Researcher: An aspartate on one of the target's helices meets two arginines of the starting minibinder. The target is a bacterial Type I restriction modification DNA specificity domain protein, possibly just one domain of it.

Target sequence: MERCKISKKITYIDIHSSRLESDILPLLKNEVFHVTSVENLCQILKDGKVISNADKKFKYSYSQSENSYGRKRGYICLFDLRNKEEDIIYDTLDKYYFLHPTQFQNKVVYLILKKELYCNLIENGAARTEVGYREVYIPYTEVWCPDEILLENIKKIIITRIYQ

Starting binder: SEIARALAEIYQLMDRIWDNMGRFSPERAEQAKEVFREFRKSFLEYYARLHELRERAAAGEDVEEEARELKREYLELLREIIRKLREILAQ

The two are predicted to dock like this:
Amino acid sequence: MERCKISKKITYIDIHSSRLESDILPLLKNEVFHVTSVENLCQILKDGKVISNADKKFKYSYSQSENSYGRKRGYICLFDLRNKEEDIIYDTLDKYYFLHPTQFQNKVVYLILKKELYCNLIENGAARTEVGYREVYIPYTEVWCPDEILLENIKKIIITRIYQ
Amino acid sequence: SEIARALAEIYQLMDRIWDNMGRFSPERAEQAKEVFREFRKSFLEYYARLHELRERAAAGEDVEEEARELKREYLELLREIIRKLREILAQ
Repeated sequence: MERCKISKKITYIDIHSSRLESDILPLLKNEVFHVTSVENLCQILKDGKVISNADKKFKYSYSQSENSYGRKRGYICLFDLRNKEEDIIYDTLDKYYFLHPTQFQNKVVYLILKKELYCNLIENGAARTEVGYREVYIPYTEVWCPDEILLENIKKIIITRIYQ
Repeated sequence: SEIARALAEIYQLMDRIWDNMGRFSPERAEQAKEVFREFRKSFLEYYARLHELRERAAAGEDVEEEARELKREYLELLREIIRKLREILAQ
């Protein structure tokens, strides 16, 4: 992928923390996306791809759970907001804090996937069937990519700075 | 700061609960989710009130005492959330 093509995909947004959900969710609605840090984005741009965090190379994630479905299997965690009701989206936010800034997390990056990658994803229902409903709680928005994601399969990069 | 330490502890407790959620009774799991929702809403409310104080300060008001009281109230709420999360893990 050409470098100038990547720069055209990047959007910077300053979002006030009092309006975080109302300002960012419309940009993510009906998309499938990966959430990461600015530090991880720098490495992703250098590598030309997204890889899983199985070896803890990317320490600043939205959750530090050791038992996550994707982390145990070396998959890339994604959120699928296509055709999801608001209560399902809010249930996800109750578990995953990426929209809730703290003194430690005021910059958040969203990598929005091209639709061509959708057929390669592990579906939420398949994961739930594999692990059984009661062993691991998996929000209904979560899906996974078992392979690396090349930057050419990212259609948009949203870099947010959350201010207070 | 005390708020930052309370937030860090809440995140650690929530991760432990999510890791063990499959072992909870349905009632205990629902209690945990209610506390998670309380935490998310309190976070949004705190920052909305902080923004309101900053706007008043920019307009020339002296808001220092109100800001200290807001932080104290939030810290007390965060400590209550920690207590609830610890009780959930203890059962």

Modeller: That is the target's Asp94, and the binder's first two helices supply most of the interface around it. All structures here are predicted, and each effect on binding is a computed judgment of the interface, not a measurement.

Researcher: The first trial changes the binder's Phe43 to Met, in helix 2. What happens?

Modeller: It is expected to help, and becomes the baseline. Phe43 rests on the target's His100 and Thr102, while Met43 lies against His100 and Pro101. The binder's Leu44 and Tyr47 now reach Pro101 too, so a flexible side chain may let the helix settle against this loop.

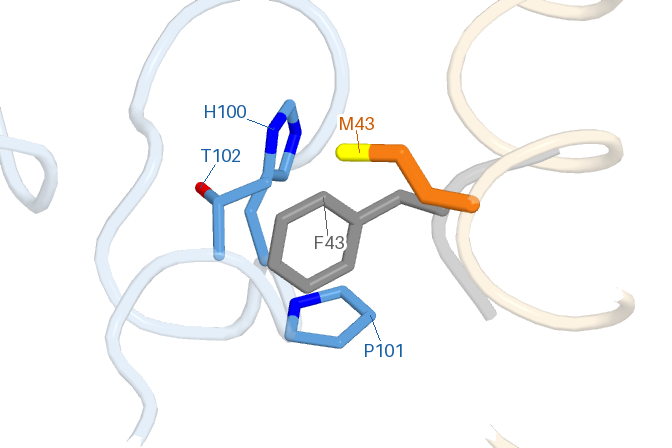
Phe43 to Met beside His100, Pro101 and Thr102, with the old side chain gray, the new one orange and target residues blue. Only one of the repeated predictions is pictured each time, with dashes for its possible hydrogen bonds; a bond that most other predictions lack is treated as absent in the text.

Researcher: What about Leu7 to Phe in helix 1, with Phe36 to Arg in helix 2?

Modeller: The pair is strongly disfavored by the calculation, and no reliable binding arrangement emerges. In the baseline, Leu7 has no consistent target contact and Phe36 lies against the target's Asp94. An arginine might seem to suit that acid, but either mutation could be responsible.

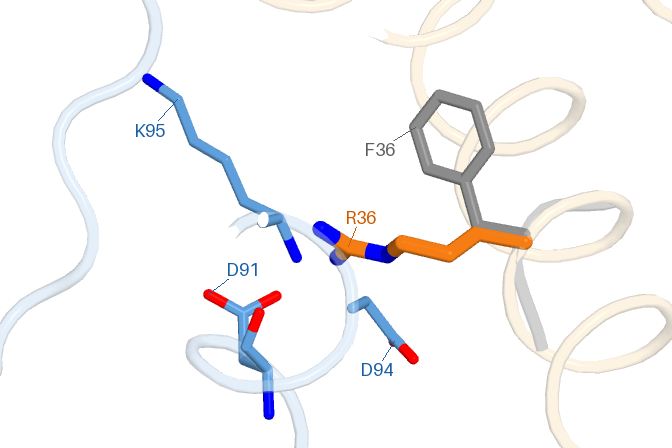
Phe36 to Arg, overlaid on the earlier pose, near the target's Asp94 and Lys95.

Researcher: And Tyr11 to Leu, in helix 1?

Modeller: That is predicted to bind more weakly. Tyr11 touches the target's Tyr97, His100 and Thr102 and hydrogen bonds to His100. Leucine, shorter and without a hydroxyl, holds none of these, and the binder's Asp15 also loses its hydrogen bond to Tyr97.

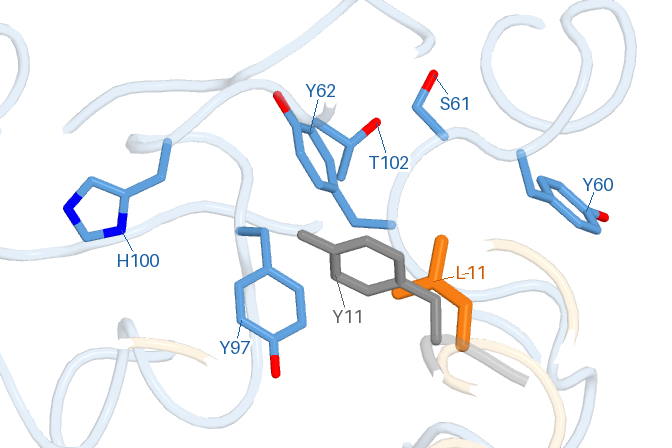
Tyr11 to Leu, with the target's Tyr97, His100 and Thr102.

Researcher: How does Arg40 to Gln fare, in helix 2?

Modeller: It is expected to hurt badly, and the binder can no longer be placed with confidence. Arg40 forms salt bridges with the target's Glu21 and Asp94 and leans on Tyr90. Neutral glutamine cannot form salt bridges, which probably explains the loss.

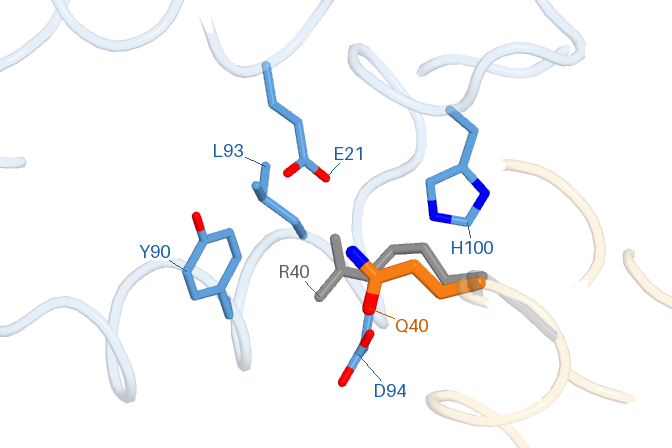
Arg40 to Gln, overlaid on the earlier pose, near the target's Glu21, Tyr90 and Asp94.

Researcher: Suppose Arg23, in helix 1, goes to Tyr.

Modeller: The predicted effect is negative. Arg23 has no lasting contact, and the tyrosine finds the target's Glu135. However, the binder's Asp15 loses its bond to the target's Tyr97, and Leu44 leaves Pro101. The peripheral gain may come at the expense of more central contacts.

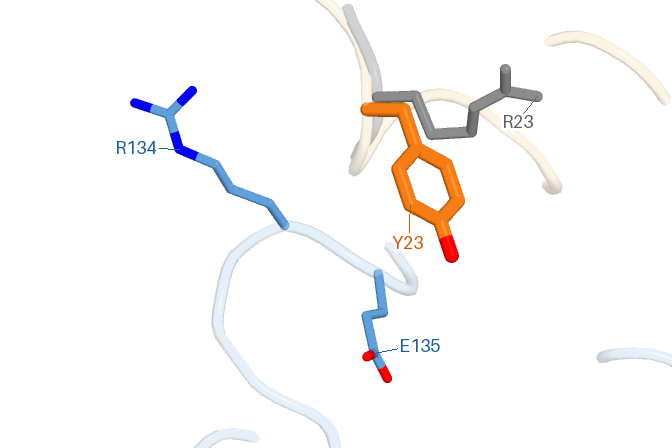
Arg23 to Tyr, by the target's Arg134 and Glu135.

Researcher: What does Arg54 to Gln do, further along helix 2?

Modeller: It is favored by the calculation and carries forward. Arg54 hydrogen bonds to the backbone of the target's Gln164, whereas Gln54 only grazes His16. Other contacts disappear too, including a salt bridge from the binder's Lys33 to the target's Asp91, so the contacts do not explain the gain.

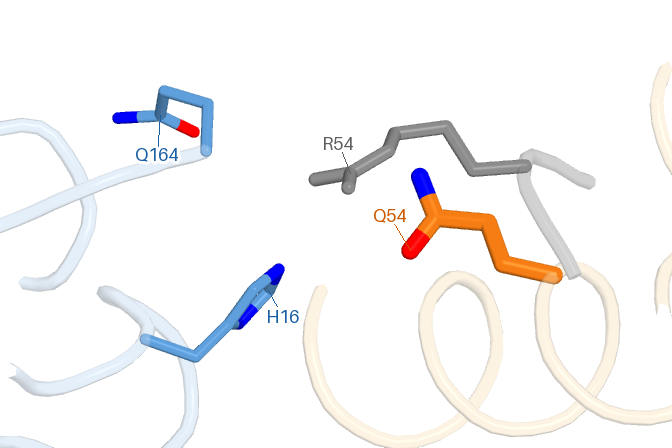
Arg54 to Gln, with the target's His16 and Gln164.

Researcher: And Tyr47 to Phe, on the same helix?

Modeller: That is expected to be a weaker binder. The ring keeps the target's Ser18 and Pro101 and adds Ser17 and Gln164, but leaves Thr102. The binder's Leu7, Tyr11 and Met43 also lose contacts with Thr102, suggesting that removing the hydroxyl shifts the fit along that loop.

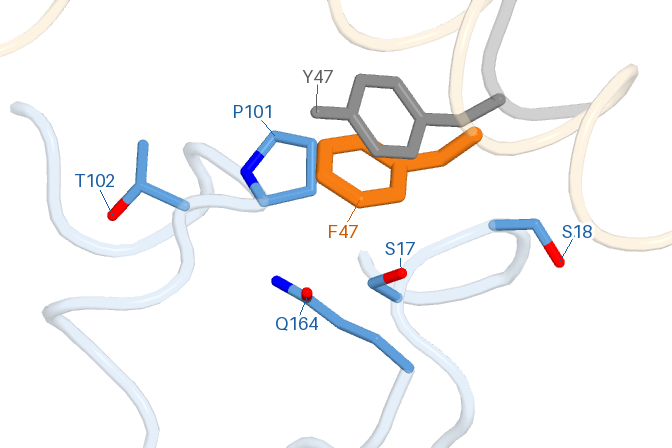
Tyr47 to Phe among the target's Ser17, Ser18, Pro101, Thr102 and Gln164.

Researcher: What if Tyr11 to Leu comes with Met21 to Ile and Met43 to Tyr?

Modeller: The predicted effect is strongly negative. Leu11 retains only the target's Tyr97, giving up hydrogen bonds to His100 and Thr102. Ile21 touches the target's Tyr137 as methionine does, and Tyr43 keeps His100 and Pro101 while trading Thr102 for Leu20. Leu11 is disfavored alone and probably contributes, but the others' share is unknown.

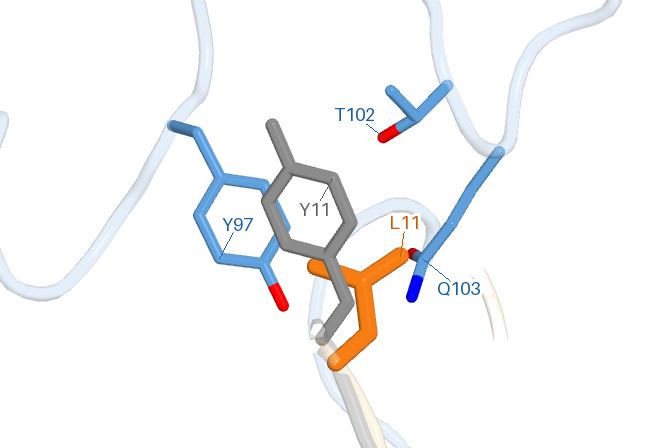
Tyr11 to Leu, with the old binder overlaid on the new pose, near the target's Tyr97 and Thr102.

Researcher: How about Gln12 to Phe in helix 1, plus Lys33 to Ile in helix 2?

Modeller: This variant is predicted to bind far more weakly, with no trustworthy placement. Gln12 has no regular target partner, while Lys33 hydrogen bonds to the target's Tyr137, which isoleucine's side chain cannot do. Losing that bond or adding a greasy ring could each matter.

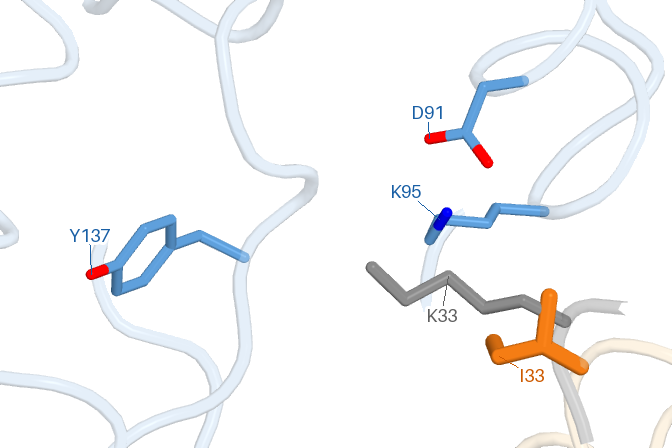
Lys33 to Ile, with the target's Asp91, Lys95 and Tyr137.

Researcher: What comes of Asp15 to Phe, in helix 1?

Modeller: It is expected to hurt. The ring spreads over the target's Ser61, Tyr62, Gln64 and Ser65, but gives up the aspartate's hydrogen bond to Tyr97. Covering a mostly polar stretch apparently does not repay that loss.

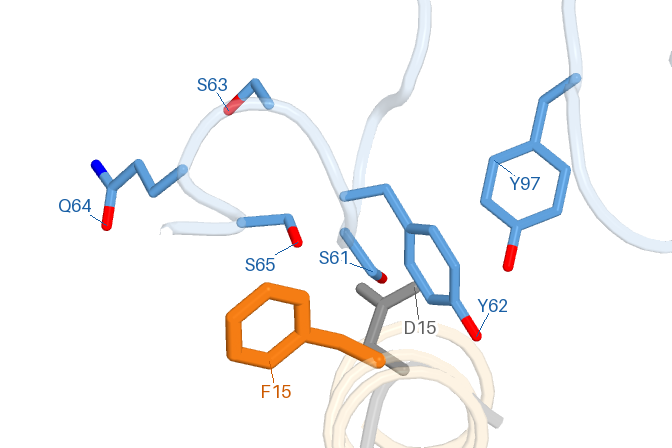
Asp15 to Phe, near the target's Ser61, Tyr62, Gln64, Ser65 and Tyr97.

Researcher: And Leu44 to Tyr with Ala48 to Gly, a turn apart in helix 2?

Modeller: Together they are expected to give a stronger binder, and they form the new baseline. Leu44 touches only the target's Pro101. Tyr44 adds Ser18, Leu20 and Glu21, and hydrogen bonds to the backbones of Glu21 and Leu99. Position 48 just brushes Ser18 either way. A ring with a polar tip plausibly suits this spot, though its effect is not separated from the glycine's.

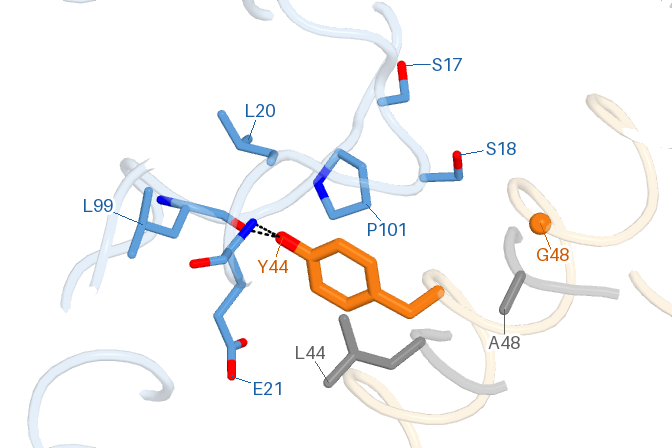
Leu44 to Tyr and Ala48 to Gly, with the target's Ser18, Leu20, Glu21, Leu99 and Pro101.

Researcher: What about Asp19 to Glu, in helix 1?

Modeller: The predicted effect is neutral, so Asp19 stays. The aspartate skims the target's Gln64 and Val136, while the longer glutamate hydrogen bonds to Ser65. That bond brings no evident advantage.

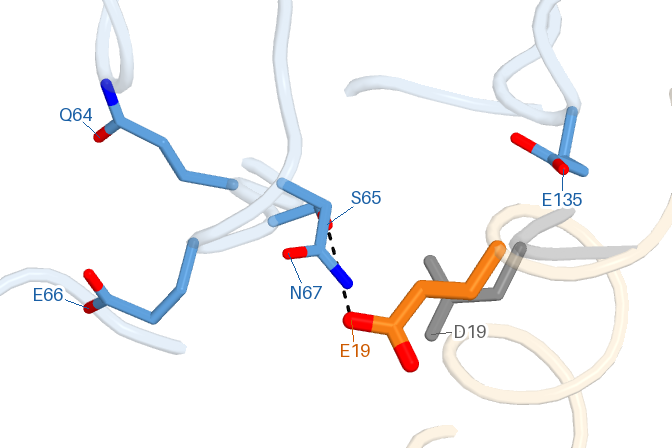
Asp19 to Glu, beside the target's Gln64 and Ser65.

Researcher: How do Lys33 to Arg, Tyr47 to Thr and His51 to Glu fare together in helix 2?

Modeller: The combination is predicted to bind more tightly, and all three are kept. Arg33 preserves the salt bridge to the target's Asp91, though not the bond to Tyr137. Thr47 holds Ser18 and Pro101 but releases Gln164. Glu51 trades a hydrogen bond to the target's His16 for one to Ser18 and a salt bridge with Arg19. That charge pairing may contribute, but no mutation is isolated. Meanwhile the binder's Arg40 loses its bridge to the target's Glu21.

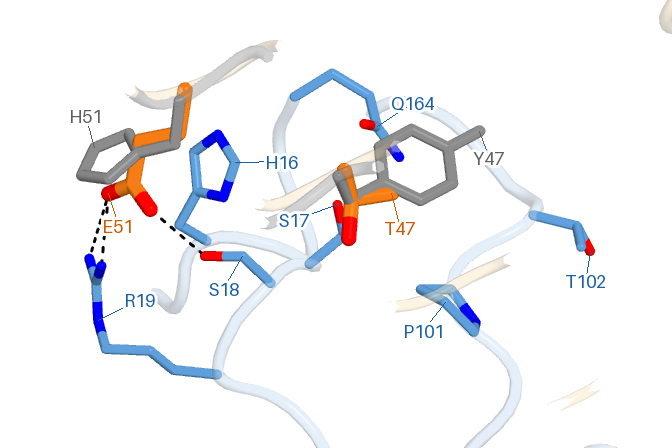
Tyr47 to Thr and His51 to Glu, with the target's His16, Ser18, Arg19 and Pro101.

Researcher: And Asp15 to Arg with Gln54 to Glu?

Modeller: The calculation disfavors them. Arg15 gains a salt bridge to the target's Glu66 but abandons Tyr97, as phenylalanine does here. Glu54 loses the hydrogen bond that Gln54 makes to the target's His16 in this baseline. Either loss could matter.

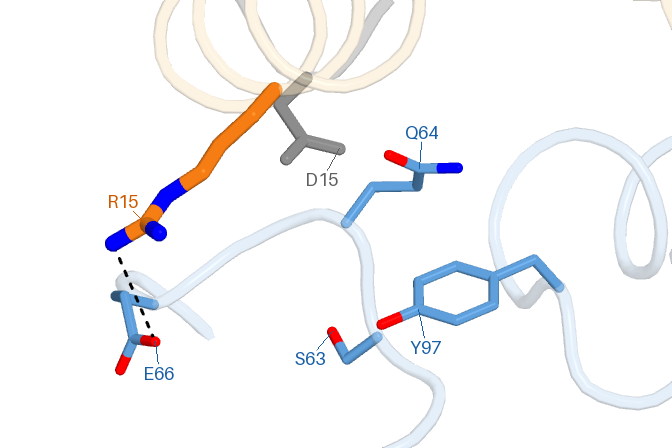
Asp15 to Arg, near the target's Ser63, Gln64, Glu66 and Tyr97.

Researcher: What happens with Tyr11 to Ser, Met43 to Val and Glu51 back to His?

Modeller: That is expected to be a much weaker binder. Ser11 loses the target's Tyr97, His100 and Thr102 and scarcely reaches Lys59. Val43 still touches His100 and Pro101, while His51 regains its bond to His16 but gives up Ser18 and Arg19. The result fits a need for the large ring at 11, without singling it out.

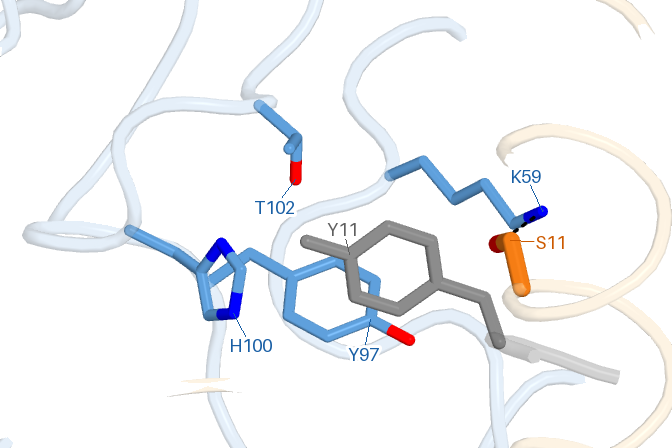
Tyr11 to Ser, with the target's Lys59, Tyr97, His100 and Thr102.

Researcher: And Arg40 to Met?

Modeller: It is expected to hurt severely, leaving the binder's placement uncertain. Methionine is long enough that it might lie along the target's Tyr90, but it has no charge for Asp94. With the glutamine result, this suggests that the positive charge is what matters.

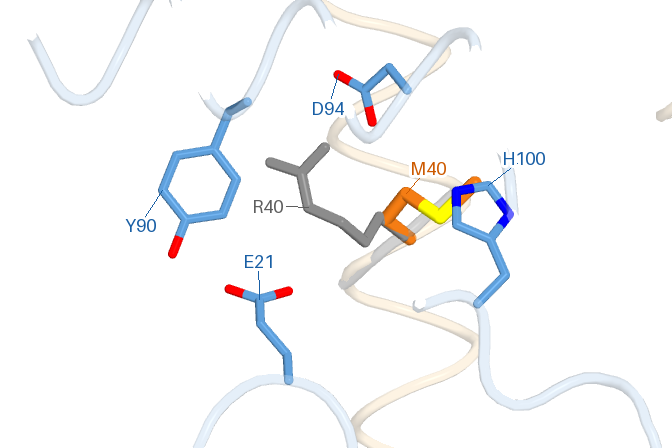
Arg40 to Met, overlaid on the earlier pose, near the target's Glu21, Tyr90 and Asp94.

Researcher: Which design comes out best overall?

Modeller: The one carrying Lys33 to Arg, Phe43 to Met, Leu44 to Tyr, Tyr47 to Thr, Ala48 to Gly, His51 to Glu and Arg54 to Gln. It is predicted to bind far more tightly than the start, with a confidently modelled interface.

Final binder: SEIARALAEIYQLMDRIWDNMGRFSPERAEQAREVFREFRKSMYEYTGRLEELQERAAAGEDVEEEARELKREYLELLREIIRKLREILAQ

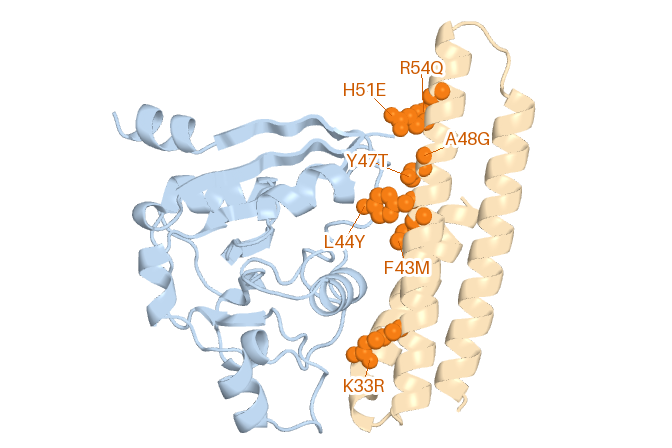
The final complex, with the target pale blue, the binder pale orange and side chains that differ from the start as orange spheres.

Researcher: So what does this target want from a binder?

Modeller: The predictions favor arginine at binder position 40, facing the target's Asp94, tyrosine at 11 against Tyr97 and His100, and aspartate at 15 to bond with Tyr97. They prefer flexible methionine to phenylalanine at 43, over the target's Pro101, and glutamine to arginine at 54. With support only from combined mutations, they favor a positive residue at 33 for the target's Asp91, a tyrosine at 44 that reaches backbone groups, threonine at 47 and an acid at 51 for Arg19. The binder's Trp18 also covers the target's Asp94, Lys95 and Tyr137, but is never varied.

The predictions argue against neutralizing 40, shrinking 11, using phenylalanine at 47, or gaining peripheral contacts at the cost of the hydrogen bond to the target's Tyr97.